Student: The surface this minibinder covers is a stretch of beta strands and their neighbouring loops on lipoprotein LppJ from Mycobacteriaceae.

The target sequence is: MSDDQTKAQVIEPAKQIVAAANLEGVSGAFSFASCNDQGDSPYQGTVTLSFLIHGDPDTYFQHVRVAMIAHGWNTGAPPGQHYHGATLNRAGVTASTSFLPSDHGYGQIILDGECRNTSNHKGDGQWININDQLAAG

The starting binder is: GVLYLKNREELERVARGVLFAVGERYDRSLAYRILKAILRRFKAPRGENAEIPVQMVVEFLRMIQDDLGIPDDMLDELIRRFRERAAELQ

The predicted pose of the binder on its target:
Amino acid sequence: MSDDQTKAQVIEPAKQIVAAANLEGVSGAFSFASCNDQGDSPYQGTVTLSFLIHGDPDTYFQHVRVAMIAHGWNTGAPPGQHYHGATLNRAGVTASTSFLPSDHGYGQIILDGECRNTSNHKGDGQWININDQLAAG
Amino acid sequence: GVLYLKNREELERVARGVLFAVGERYDRSLAYRILKAILRRFKAPRGENAEIPVQMVVEFLRMIQDDLGIPDDMLDELIRRFRERAAELQ
Repeated sequence: MSDDQTKAQVIEPAKQIVAAANLEGVSGAFSFASCNDQGDSPYQGTVTLSFLIHGDPDTYFQHVRVAMIAHGWNTGAPPGQHYHGATLNRAGVTASTSFLPSDHGYGQIILDGECRNTSNHKGDGQWININDQLAAG
Repeated sequence: GVLYLKNREELERVARGVLFAVGERYDRSLAYRILKAILRRFKAPRGENAEIPVQMVVEFLRMIQDDLGIPDDMLDELIRRFRERAAELQ
């Protein structure tokens, strides 16, 4: 897939999640990530969302998961894979939710797309701020 | 006092050094996977100069321990080195 399709694959669902769960204090970043330990093609798109947790973290993340499921996300990892925490998937995109007590009341969702980008992104690890795209909704 | 890393760039520099050293002692492939997980989780901390408490890195390592199969002694060494490096930078 093209670089633009790779970006859209994870940024568009990120916008959906922000709107569907009414997330606040949102910041986010996109990067291309190698799907292997060599840093080589193929690559996947990744988005990291950061947002404020309101109230009890477990309850708030349940609200977020319910909103995502209502918008077509499915629970659980594929058979033969083990993921801790809340993992949801939709149309080849995996969403991993997490909360760290020392993160000053913020939670995180990481979206990983499909490993279908064959452009040269060797040396990836650079991230692109996507806050303006997320605020637009 | 409270140990922290001053920003994302410092976190990356410290993490690369710690995971290289631990990887040489324990398991290079596993250390690389841990490094990738750290950089993925912390690639966009809030604000350009947002401090990252070392305790937050410790919490993350404990959260991913079972998923990545990190041995207890390797995890203890990771935590010790992160704290030591951060203290040196204060």

Tutor: Every structure and effect we discuss is predicted, and none is measured. Each variant is built on and compared with the best design so far, the template.

Student: Does R41L enhance binding?

Tutor: No, it reduces predicted binding. R41, in the binder's second helix, hydrogen-bonds to target S98 and Q108, lies against L100 and forms a salt bridge with D103. Leucine keeps only a contact with Q108. The binder's following loop gains contacts, but apparently these cannot replace arginine's polar network.

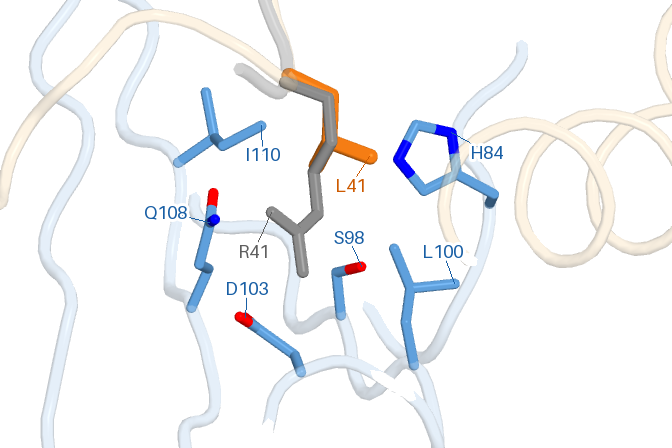
R41L is shown with the old side chain gray, the new one orange, and target residues including S98, D103 and Q108 blue. These views use one predicted model apiece and draw its polar contacts as dashes; some don't hold up in repeat predictions, and the text doesn't count them.

Student: Which binds more tightly, D67N or the template?

Tutor: Neither; they look equivalent in the predictions. D67, in the binder's third helix, rests against target Y83 and H84 and hydrogen-bonds to the H84 backbone. Neutral asparagine only grazes that region, suggesting the charge and hydrogen bond are dispensable. The template stays.

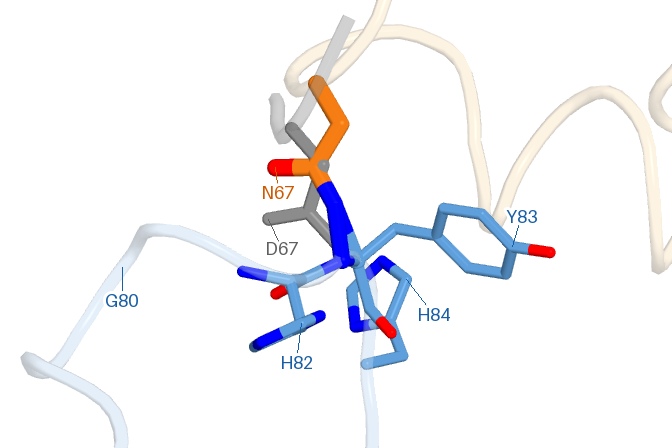
D67N is shown with target G80, H82, Y83 and H84.

Student: How's binding affected by R41E/D67H?

Tutor: Very negatively, by prediction. The binder cannot be placed reliably, so its new contacts are unknown. Glutamate would put a negative charge where arginine pairs with target D103, a plausible repulsion, but its effect cannot be separated from the histidine's.

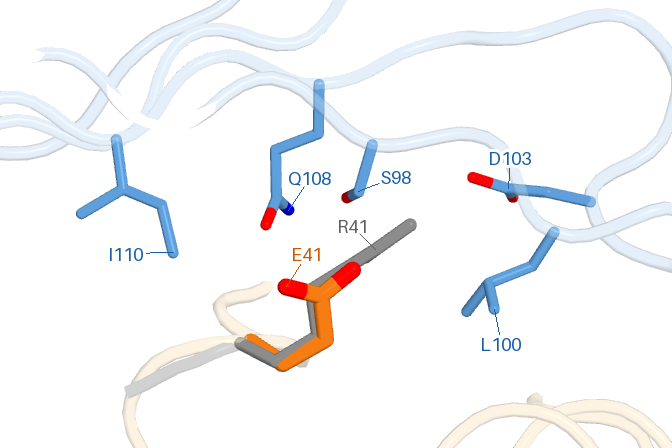
R41E is overlaid on the template's pose near target S98, D103 and Q108.

Student: Does R46N improve binding?

Tutor: No, predicted binding falls sharply. R46, in the loop after the binder's second helix, forms a salt bridge with target D103 and leans on Y106. Asparagine is shorter and uncharged, so it probably forfeits that bridge, though the variant's placement is too uncertain to tell.

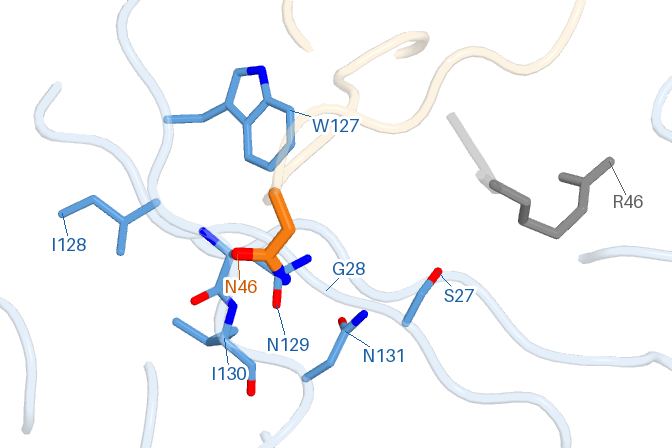
R46N is overlaid on the template's pose, with target S27, G28, W127 and N129 drawn.

Student: Compare F60L/D67E with the template: which binds more tightly?

Tutor: The variant is predicted to, and it becomes the template. In the third helix, leucine keeps phenylalanine's hydrophobic contact with target L100, while glutamate only brushes Y83 and H84, without aspartate's hydrogen bond. Binder S29 now meets target D37, and binder K43 meets target A29. The local contacts don't explain the gain, and neither change can take sole credit.

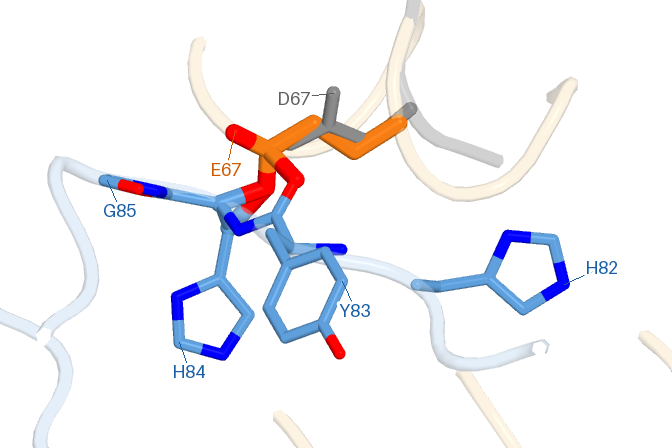
D67E is shown beside target Y83 and H84.

Student: What does R40K/R62E do to binding?

Tutor: It weakens predicted binding. R40, in the second helix, touches target I110, makes a backbone hydrogen bond with T48 and pairs with D112. Lysine keeps all of these. Position 62, in the third helix, has no lasting target contact before or after. Binder L60 loses target L100, which may contribute, but the cause is unclear.

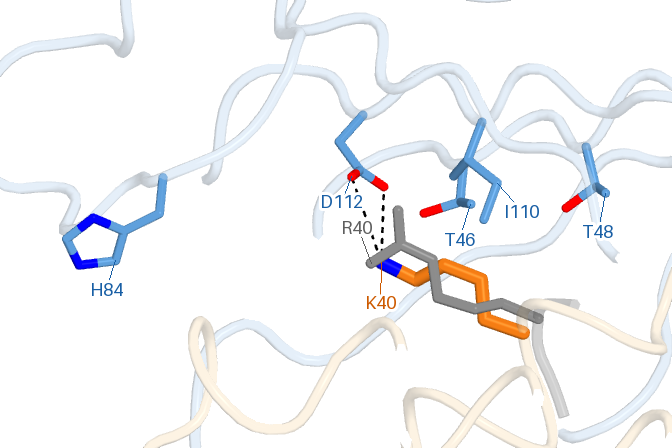
R40K is shown among target T46, T48, I110 and D112.

Student: Does R40K alone enhance binding?

Tutor: No, it greatly reduces modelled binding. The binder shifts, lysine holds none of arginine's contacts steadily, and binder S29 and R33 lose target D37. Arginine's broader charged group may help anchor this template, although lysine does reach target D112 when paired with R62E.

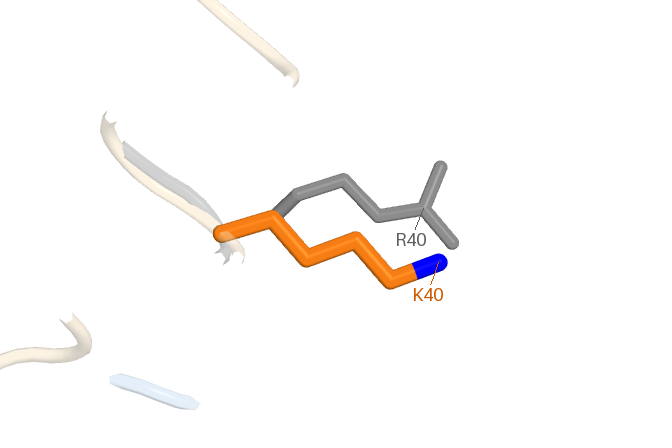
R40K is shown with the old binder laid onto the new pose.

Student: Between K43A/M63H and the template, which binds more tightly?

Tutor: The variant, by prediction, so both changes carry forward. K43, ending the second helix, hydrogen-bonds to target S31 and T48 and touches A29 and W127; alanine keeps only W127. In the third helix, histidine gives up methionine's contacts with target S98 and L100. Meanwhile binder R40 gains target W127, and binder P45 reaches target N129 and N131. Removing a long, charged side chain may let the neighbouring loop settle closer, but neither change is tested alone.

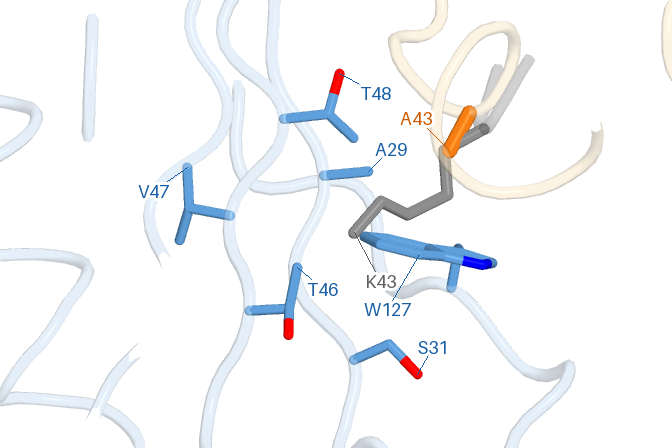
K43A is shown with target A29, S31, T48 and W127.

Student: How's binding affected by R46N/E67L?

Tutor: It is predicted to suffer badly. Asparagine retains arginine's hydrogen bond to target S50 and contact with Y106, but loses the D103 salt bridge. Binder position 67 only skims target H82 either way. Since R46N also fares badly alone, the missing charge is the likelier cause.

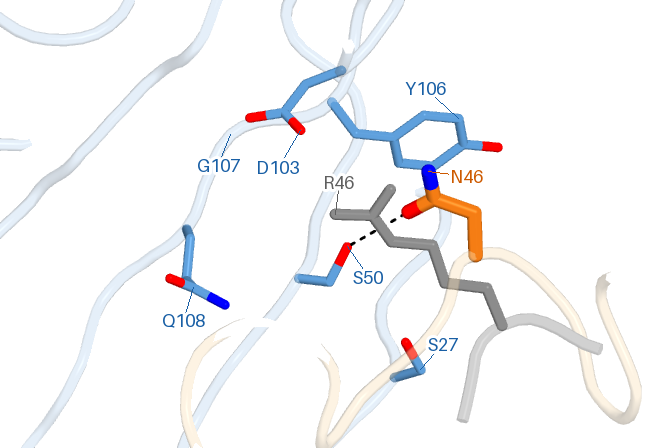
R46N is shown with target S50, D103 and Y106.

Student: Does R40E strengthen binding?

Tutor: No, computed binding is far weaker, with no dependable placement of the binder. Arginine lies against target I110 and W127 and pairs with D112. Glutamate would bring acid up against acid, which probably turns attraction into repulsion.

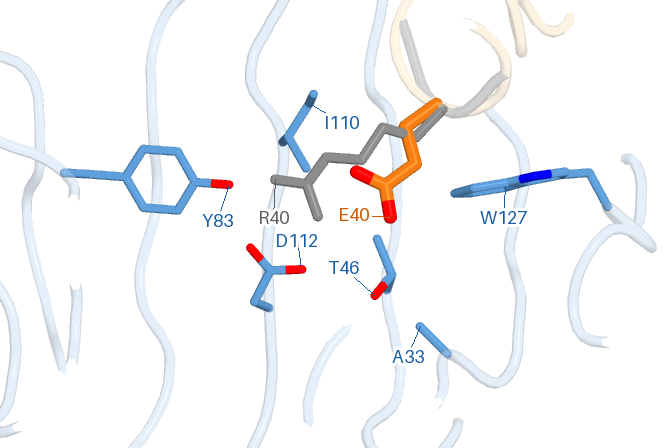
R40E is overlaid on the template's pose near target I110, D112 and W127.

Student: Which holds the target more tightly, G47Y or the template?

Tutor: G47Y is expected to, and it is the new template. Glycine in this binder loop makes no steady contact, whereas tyrosine lies against target D103 and hydrogen-bonds to it. Binder A44, P45 and R46 also gain contacts with target S27, though binder P45 loses its bond to target N131 and binder P53 leaves target H104. Tyrosine may both extend the interface and restrain a flexible loop.

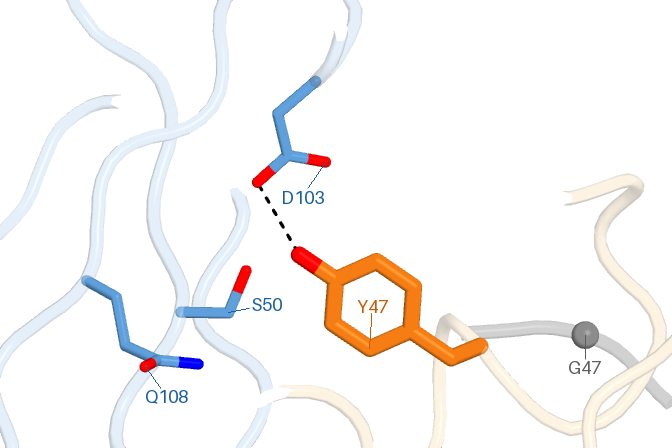
G47Y is shown near target S50, D103 and Q108, with the old binder laid onto the new pose.

Student: How's binding affected by S29P?

Tutor: It isn't, really, in the predictions. Serine, in the second helix, hydrogen-bonds to target D37, while proline has no hydroxyl and hardly reaches it. That bond seems to contribute little. The template keeps serine.

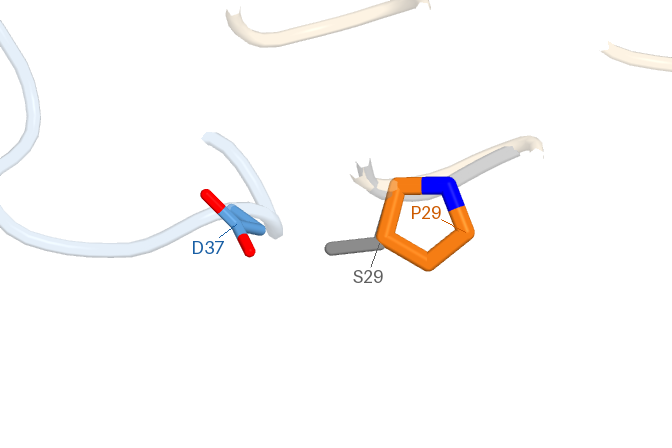
S29P is shown beside target D37.

Student: Does M56R enhance binding?

Tutor: No, predicted binding drops steeply. Methionine, in the third helix, nestles against target L100, S102 and D103. Arginine gains a salt bridge to D103 but loses L100, and binder R46 and Y47 both lose their hold on D103. The new charge seems to displace existing partners while sacrificing hydrophobic contact.

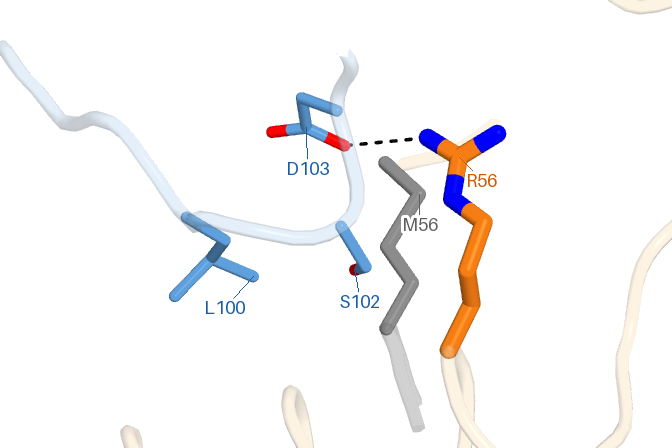
M56R is shown with target L100, S102 and D103.

Student: Compare Y32H with the template: which binds better?

Tutor: Neither; their computed binding is similar, so tyrosine stays. Both rings rest against target D37 from the second helix, suggesting that the smaller one is enough for this contact.

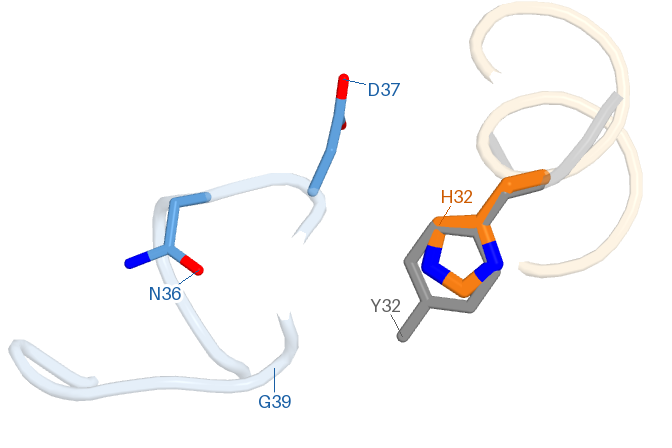
Y32H is shown with target N36, D37 and G39.

Student: How does R40K affect binding on the current template?

Tutor: Hardly at all, as modelled, and arginine stays. Lysine preserves the contacts with target I110 and W127 and the salt bridge to D112. This template has acquired K43A/G47Y/M63H since the earlier comparison, and these may steady the pose enough to accept either positive side chain.

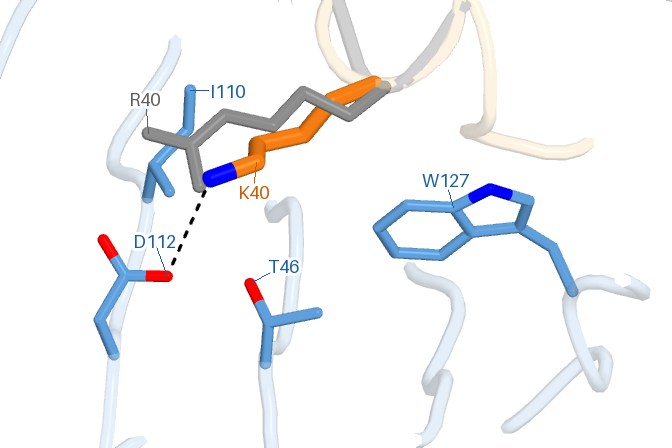
R40K is shown with target I110, D112 and W127.

Student: Does H63N improve binding?

Tutor: No, predicted binding is essentially unaltered, and histidine stays. In this template it touches target S98, while asparagine only brushes F99 and L100. Binder R41 gains packing against target S98 but loses a hydrogen bond to Q108, so small effects may cancel.

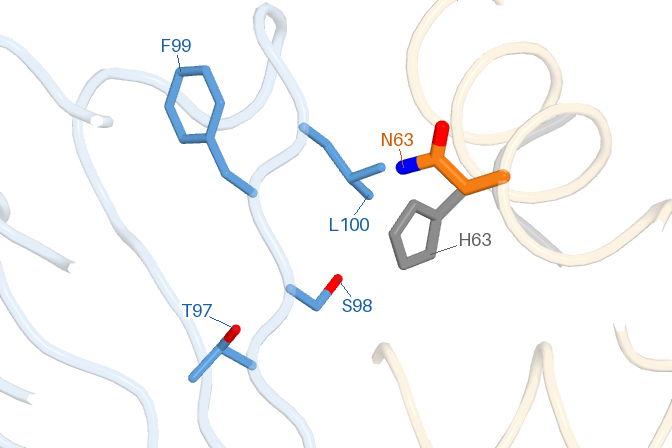
H63N is shown beside target S98, F99 and L100.

Student: Which binds more tightly, Y47F/E59D or the template?

Tutor: They are predicted to be about equal, so neither change is kept. Phenylalanine lacks tyrosine's hydroxyl and loses the hydrogen bond to target D103. In the third helix, the shorter aspartate preserves glutamate's hydrogen bonds to target S102. Binder Q55 and M56 gain backbone bonds to that serine, while binder M56 and L60 lose target L100. Tyrosine's bond may be dispensable, or the new ones may compensate.

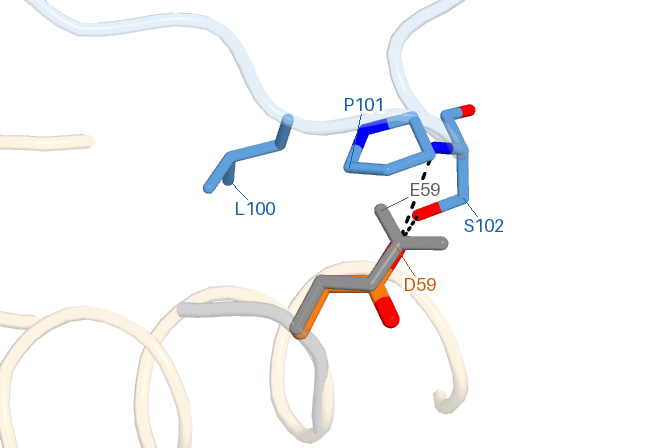
E59D is shown with target L100, P101 and S102.

Student: Which design is best overall?

Tutor: The one carrying K43A/G47Y/F60L/M63H/D67E. Its predicted binding is far better than the start's, and its interface is modelled with confidence.

Its sequence is: GVLYLKNREELERVARGVLFAVGERYDRSLAYRILKAILRRFAAPRYENAEIPVQMVVELLRHIQDELGIPDDMLDELIRRFRERAAELQ

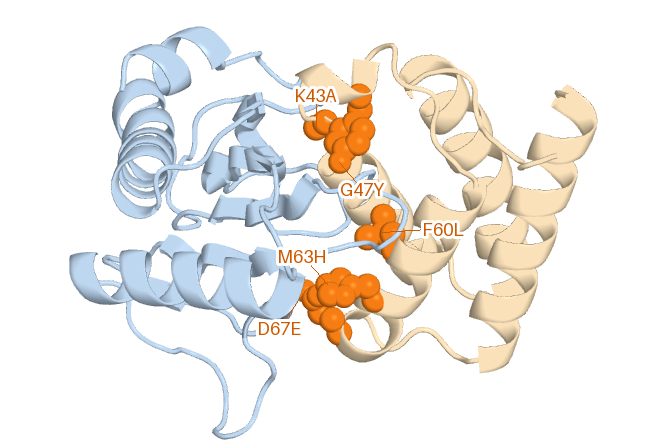
The whole final complex shows the target in pale blue and the binder in pale orange, with side chains that differ from the start as orange spheres.

Student: So what does this target want from a binder?

Tutor: The predictions favor positive side chains facing its aspartates. That means arginine at binder positions 41 and 46 for target D103, with R41 also hydrogen-bonding to target S98 and Q108. Binder position 40 needs a long, positive side chain for target I110, W127 and D112; arginine is safest, since tolerance of lysine depends on the background.

Around these, they favor hydrophobic binder M56 and L60 against target L100, an acidic residue at binder 59 bonding to target S102, and an aromatic ring at binder 47. Alanine suits binder 43, at least alongside M63H. Binder positions 29, 32, 63 and 67 each tolerate some variation.

They argue against removing or reversing the anchoring positive charges, and against adding an arginine at binder 56, where it appears to compete for an aspartate that already has partners.